# Changing a nanobody against a DUF3019 domain-containing protein

The target is a DUF3019 domain-containing protein from Gammaproteobacteria.

Target sequence: MWLCLIAFGACRVLAQQPQHNVELNVVPRICILSEDSKECDEKVHLVWESAEIRSVCLYQGVDSIPLQCWENVSTGELNYSLSVDESVEFQLRDYHNDLIVLANTEFKVVHDKKKYRRSRRNPWSFF

Starting nanobody, numbered sequentially along the chain: QVQLVESGGSLVQPGGSLRLSCAASGRISSLFRMGWFRQAPGKEREFVAAIFWKSGNTNYADSAKGRFTLSRDNTKNTVYLQMNSLKPDDTAVYYCAAEDVSKRPGGTEGFVYWGQGTQVTVSS

Co-folded model of the target and the binder:
């Protein structure tokens, strides 16, 4: 079943994917990137769980080479060092067919707004 | 298309240490896992340790845990197996092996590139 919600002139497919009974999570989920740093340097903990025994691989974004794979298990974890300046999607895909995405999660990068707030005497006074 | 060259096999005494090296060359851009297998005389080849190329995460067979350490040198496309507290049961030919992302049948069958092997002998 597919539900398409249109927002800001873009239609993201917000339809419920076929239920795979698989979850993927990343901790921490967010980095606030300061003006003094060019990248978020984080050691993230990725954990996936499945109701069924599966063979899977974990990918960063659209990369063709997986970070790690697991065979014939129902859960897995990975500690992984990131250096990124933009948000990153992680995908858990089927081991044998990497076109099948079973679960995903996002590590979010939020830019520090100190410069914006500091450079305006009262940024919201006219609104 | 990918060549794997092992080195470092030797005769050592029980309790000793040895470091094996495996250098990869050729069309290595699609490799995603490299590691070591071993085969003792009269026995089946068995998994020892492997490392995922992008994450650097390692997996070890129970017989290797705590004694062997697998590491990599990204600039040389080389993996190392540091073997400590060696026992006579560790005597075997050690093979470097690699898995290509395009050939994933699962299990040990996924390791499609193999080196020639290096002999490790542990005896007094």

All structures and binding outcomes here are computed predictions, with no measurements behind them.

## Mutant 1: S30G

Once S30G is in the sequence, predicted affinity is about the same. The binder's Ser30, in CDR1, only grazes target Ile65, as does glycine, so this side chain seems to contribute little. The starting design remains the current lead.

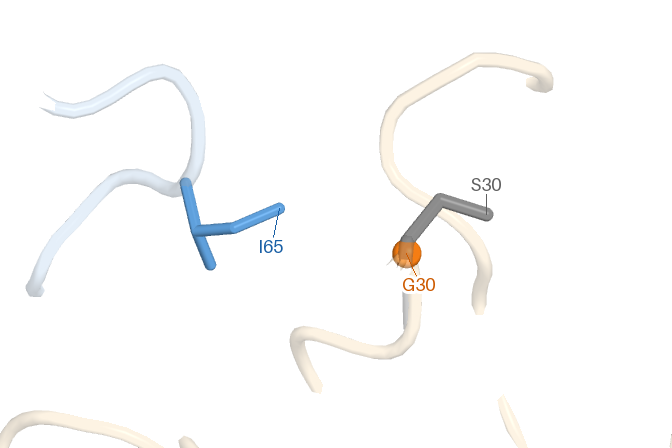
S30G beside target Ile65, with the old side chain in gray, the new in orange and the target in blue. Each close-up shows one of several predicted models, with close polar atoms joined by dashes; a bond that most other predictions lack is treated as absent in the text.

## Mutant 2: F32Y and F52G

When it comes to F32Y with F52G, predicted binding gets far worse. In the current lead, Phe32 rests against target Pro66 and Cys69, and Phe52 of CDR2 against target Gln68 and Cys69. The mutant adds a hydroxyl to one ring and removes the other, and it has no reliable bound position. Either change could be responsible.

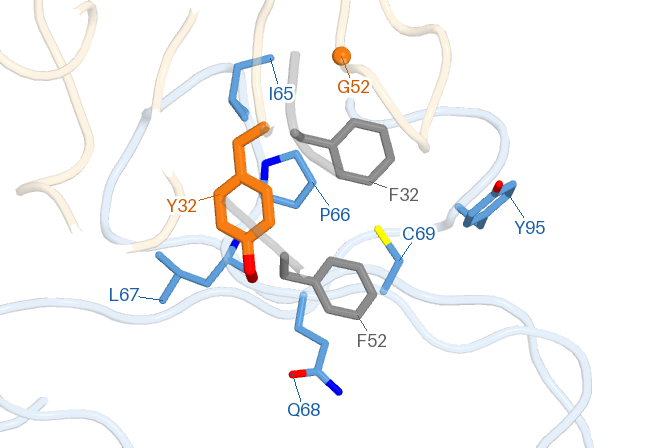
F32Y and F52G with target Pro66, Gln68 and Cys69.

## Mutant 3: L31V and F52I

In the L31V and F52I variant, modelled recognition of the target is far poorer than in the current lead. Binder Leu31 only brushes target Ile65, so replacing the flat Phe52 ring with a branched chain is the likelier cause. The mutant cannot be placed with confidence, and the two effects are not separated.

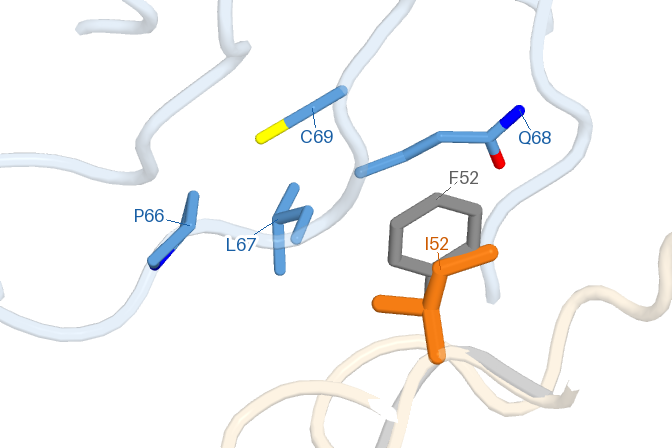
F52I overlaid on the current lead's pose, near target Gln68 and Cys69.

## Mutant 4: F52G

With F52G alone in the sequence, affinity is expected to be far lower. Glycine leaves no side chain to cover target Gln68 and Cys69, and no dependable complex emerges. This one change is enough for the loss, probably through missing packing, though a more flexible CDR2 may contribute.

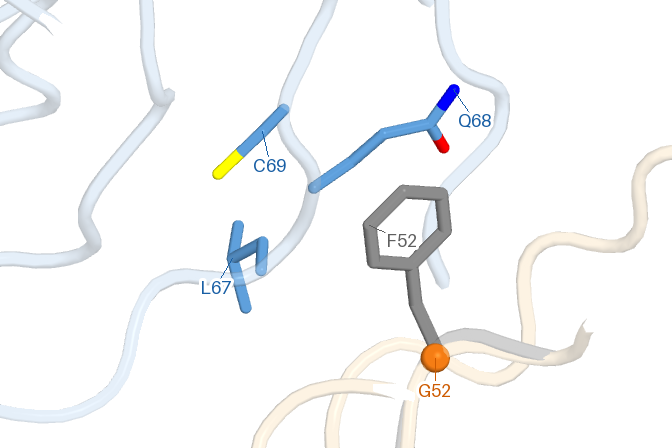
F52G overlaid on the current lead's pose, near target Leu67, Gln68 and Cys69.

## Mutant 5: F52A and G106L

As for F52A with G106L, computed binding gets much worse. Alanine offers only a methyl where the ring meets target Gln68 and Cys69. Leucine adds bulk in CDR3, where Gly106 lightly touches target Glu71, Tyr95 and His96. The mutant's placement is uncertain, but mutant 4 suggests that losing the ring could suffice.

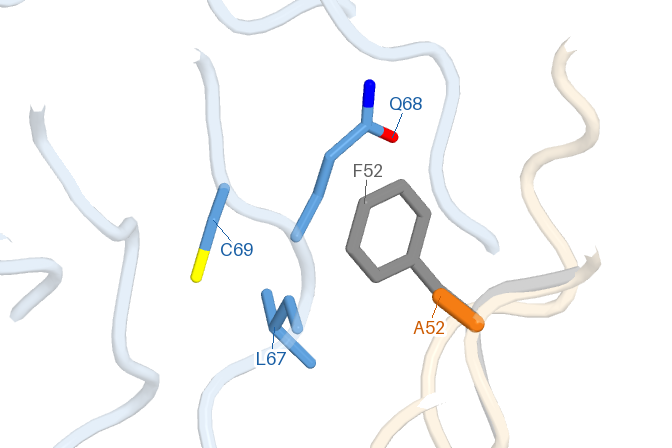
F52A superimposed on the current lead's pose, with target Leu67, Gln68 and Cys69.

## Mutant 6: V101P and R104K

In the V101P and R104K variant, predicted recognition is far poorer than in the current lead. Binder Val101 lies against target Ile65. Binder Arg104 hydrogen-bonds to target Tyr59, leans on Tyr95, makes a backbone hydrogen bond to His96 and forms a salt bridge with Asp98. Proline may distort CDR3, and lysine keeps the charge with fewer hydrogen-bond donors. Without a trustworthy pose, the cause stays open.

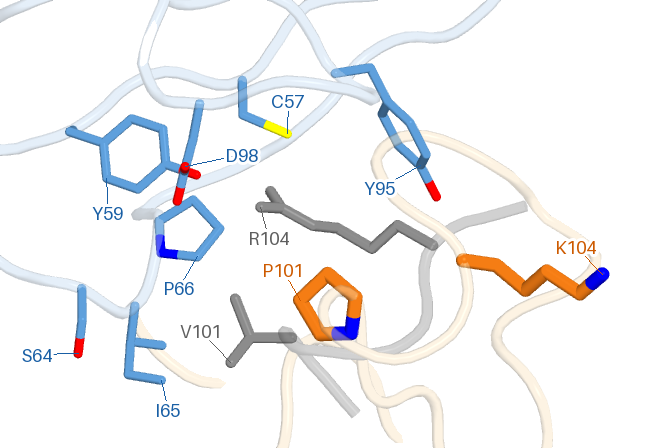
V101P and R104K overlaid on the current lead's pose, with target Tyr59, Ile65, Tyr95 and Asp98.

## Mutant 7: E99T and R104Y

Once E99T and R104Y are in place, predicted affinity is far lower. Threonine may be too short to keep binder Glu99's hydrogen bond to target Tyr95, and tyrosine lacks the charge that pairs Arg104 with target Asp98. No convincing complex is found, and neither change can be singled out.

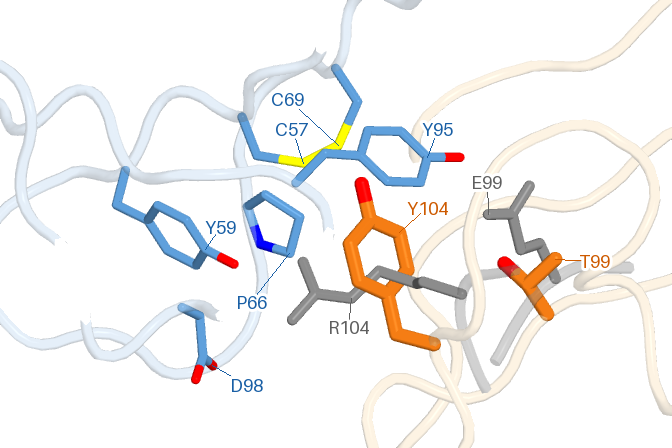
E99T and R104Y with target Tyr59, Tyr95 and Asp98.

## Mutant 8: R104K and P105Q

Now, when it comes to R104K with P105Q, predicted binding gets better. Lys104 gives up arginine's links to target Tyr59, His96 and Asp98, but stays against Tyr95 and hydrogen-bonds to its backbone. Where binder Pro105 only skims target His96, Gln105 makes a backbone hydrogen bond to Tyr95.

Removing proline may let the loop settle around this tyrosine, although the credit belongs to the pair. Since lysine is acceptable here, V101P looks more suspect in mutant 6. This mutant becomes the current lead.

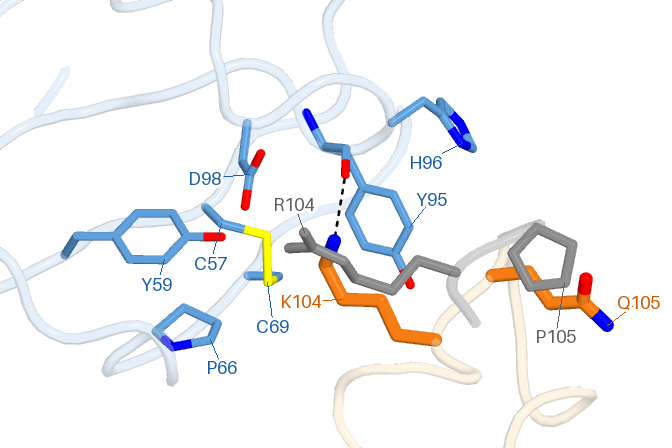
R104K and P105Q with target Tyr59, Tyr95, His96 and Asp98.

## Mutant 9: F52L and S55V

In the F52L and S55V variant, computed recognition is much poorer than in the current lead. There, binder Phe52 contacts target Gln68, while binder Ser55 hydrogen-bonds to the backbone of target Leu67 and nestles against Leu67 and Leu78. The changes remove both the ring and the hydroxyl, and either could explain the lack of a reliable pose.

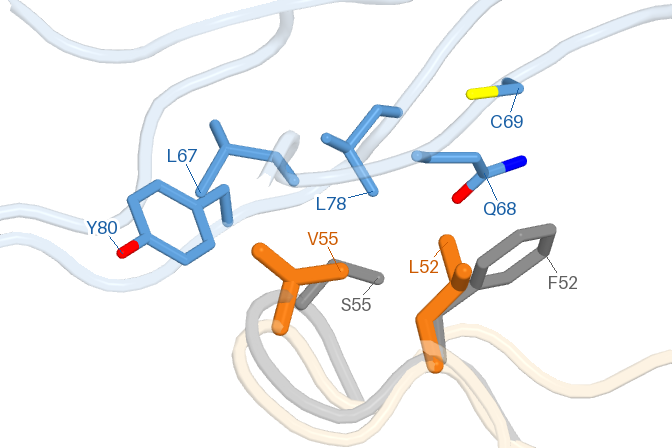
F52L and S55V overlaid on the current lead's pose, with target Leu67, Gln68 and Leu78.

## Mutant 10: F52L

Once F52L is introduced by itself, affinity is expected to be far lower. Leucine remains hydrophobic, yet the binder can no longer be positioned with confidence. The contact with target Gln68 appears to depend on the ring's size or flat face.

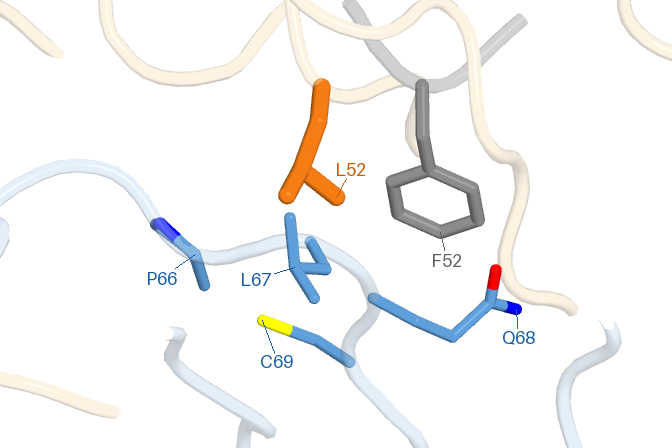
F52L with target Pro66, Leu67, Gln68 and Cys69.

## Mutant 11: S55F and K104L

For S55F with K104L, modelled binding gets far worse. The binder adopts a different pose. Its residue 55 leaves target Leu67 and Leu78 for Asn21, Val22, Glu49, Ser50 and Ala51, with a backbone hydrogen bond to Glu49. Its residue 104 leaves target Tyr95 for Val27. Replacing two hydrogen-bonding side chains with hydrophobic ones plausibly undermines the original site, and the new contacts do not compensate.

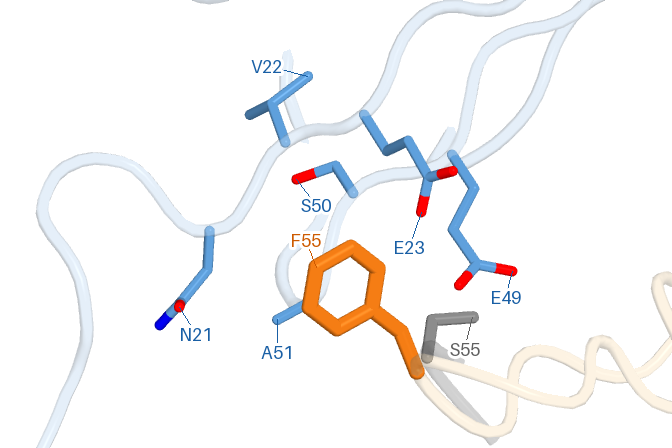
S55F with the previous binder overlaid on the new pose, near target Asn21, Val22, Glu49, Ser50 and Ala51.

## Mutant 12: G106E

In the G106E variant, predicted recognition is improved over the current lead. Binder Gly106 hardly reaches target Glu71 and Tyr95. Glutamate lies against both and against His96, and hydrogen-bonds to the target's Ser55, Asn72 and His96. Its carboxylate is a good acceptor for this polar patch, and the new contacts apparently outweigh the nearby negative charge of target Glu71. G106E joins the current lead.

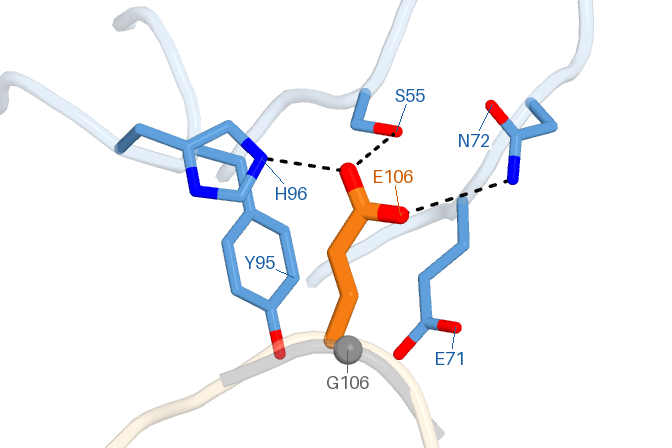
G106E with target Ser55, Glu71, Asn72, Tyr95 and His96.

## Mutant 13: S55V and G107M

Once S55V and G107M are in the sequence, computed affinity is far lower. Binder Val55 touches target Leu67, Leu78 and Tyr80, but lacks serine's hydrogen bonds to the Leu67 backbone and Gln68. Binder Met107 loses glycine's backbone hydrogen bond to target Glu71 and only grazes His96.

Elsewhere in the binder, Arg33 gains a salt bridge with target Glu71, Glu99 gains a hydrogen bond to target Tyr95, and Gln105 trades its bond to target Tyr95 for one to Asp98. Lys104 parts from target Cys57, and Glu106 loses its bond to target Ser55. The gains seem not to repay the losses, which could stem from either change.

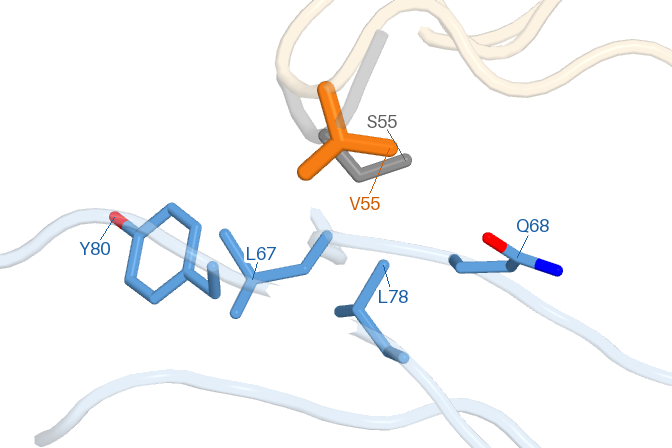
S55V with target Leu67, Gln68, Leu78 and Tyr80.

## Mutant 14: F52L

When it comes to F52L, now with Glu106 present, predicted binding gets far worse. With the ring gone from target Gln68 and Cys69, there is again no dependable complex. The added CDR3 contacts evidently cannot replace it.

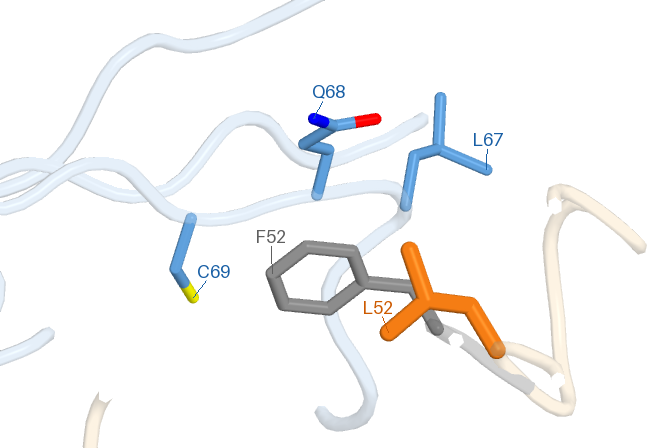
F52L with target Leu67, Gln68 and Cys69.

## Mutant 15: F52I

In the F52I variant, modelled recognition is far poorer than in the current lead. Isoleucine still meets target Gln68 but no longer Cys69. Binder Ser55 also loses its backbone-to-backbone hydrogen bond with target Leu67, and Glu106 its bond to target Asn72. This suggests that the ring helps seat both loops.

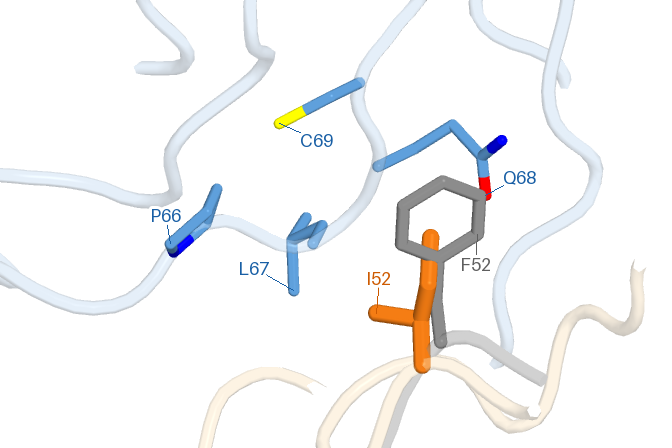
F52I with target Pro66, Leu67, Gln68 and Cys69.

## Mutant 16: F32E and K54Y

With F32E and K54Y in place, affinity is expected to be much lower. Glutamate puts a charge where binder Phe32 covers the nonpolar target residues Pro66 and Cys69. Tyrosine replaces binder Lys54, which runs along target Ile65, Pro66 and Leu67 and forms a salt bridge with Asp63. Both changes look costly, but the pose is too uncertain to say more.

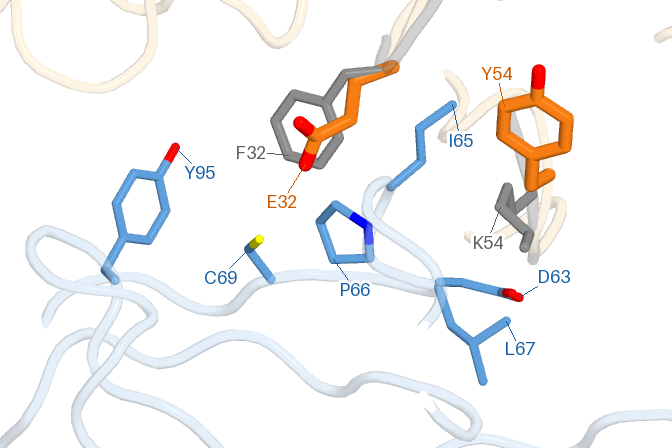
F32E and K54Y overlaid on the current lead's pose, with target Asp63, Ile65, Pro66 and Cys69.

## Mutant 17: F32L and N57Q

Turning to F32L with N57Q, predicted binding gets better. Binder Leu32 keeps the contacts with target Pro66 and Cys69. Binder Gln57, like the shorter asparagine, hydrogen-bonds to target Gln68 and rests against Gln68 and Leu78.

These unchanged partners do not explain the gain. A subtly closer fit might, since binder Ser55 now also packs against target Gln68, and binder Val101 against target Pro66. Both changes enter the current lead.

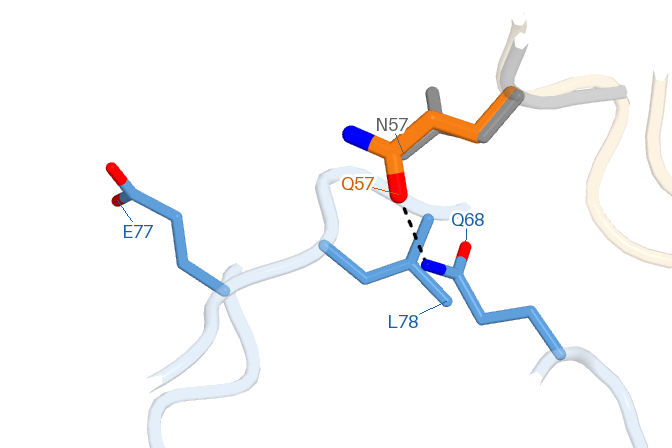
N57Q with target Gln68, Glu77 and Leu78.

## Mutant 18: S55D

In the S55D variant, computed recognition is far poorer than in the current lead. Binder Ser55 fits among target Leu67, Gln68 and Leu78, hydrogen-bonding to the first two. Aspartate is larger, charged and without a hydroxyl donor, so it probably suits this snug, partly nonpolar spot badly. No reliable pose is found.

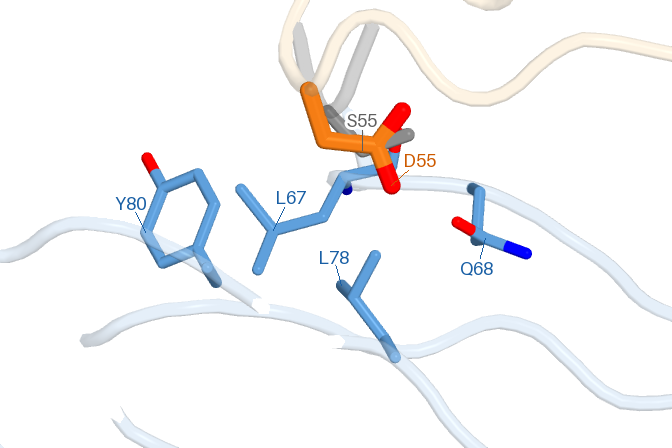
S55D overlaid on the current lead's pose, with target Leu67, Gln68, Leu78 and Tyr80.

## The final design

The best design is mutant 17, carrying F32L, N57Q, R104K, P105Q and G106E. It is predicted to bind far better than the starting nanobody, and its interface is modelled with confidence.

Final sequence: QVQLVESGGSLVQPGGSLRLSCAASGRISSLLRMGWFRQAPGKEREFVAAIFWKSGQTNYADSAKGRFTLSRDNTKNTVYLQMNSLKPDDTAVYYCAAEDVSKKQEGTEGFVYWGQGTQVTVSS

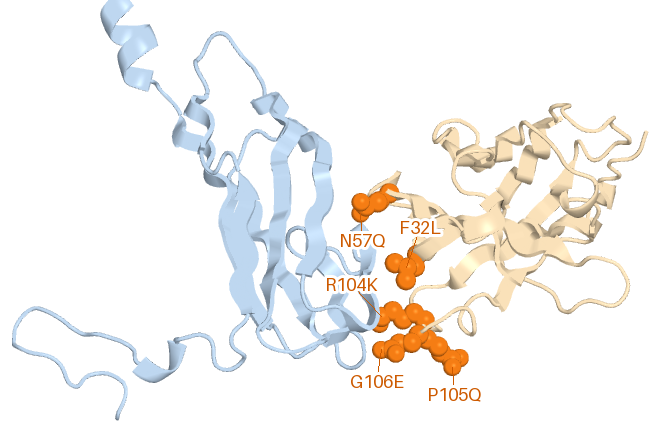
The final complex, with the target in pale blue, the binder in pale orange and side chains that differ from the start as orange spheres.

## What this target wants from a binder

The predictions favor a CDR2 fitted closely to the target strand from Leu67 to Cys69. That means a phenylalanine ring at binder position 52 and a small, hydrogen-bonding serine at 55, supported by a positive Lys54 facing target Asp63. They also favor hydrophobic Leu32 over target Pro66 and Cys69, together with the Gln57 amide at target Gln68.

In CDR3, they favor nonpolar Val101 against target Ile65 and Pro66, and the polar pair Lys104 and Gln105 at target Tyr95. Glutamate at binder position 106 reaches target Ser55, Asn72 and His96, while Gly107 keeps a backbone hydrogen bond to target Glu71.

The clearest changes to avoid are glycine or aliphatic residues at binder position 52, where other aromatics are untested, and aspartate at 55. Hydrophobic replacements at 55, uncharged residues at 104, Glu32, Tyr54, Pro101 and Met107 are also disfavored, but only in paired changes, so their individual costs remain uncertain.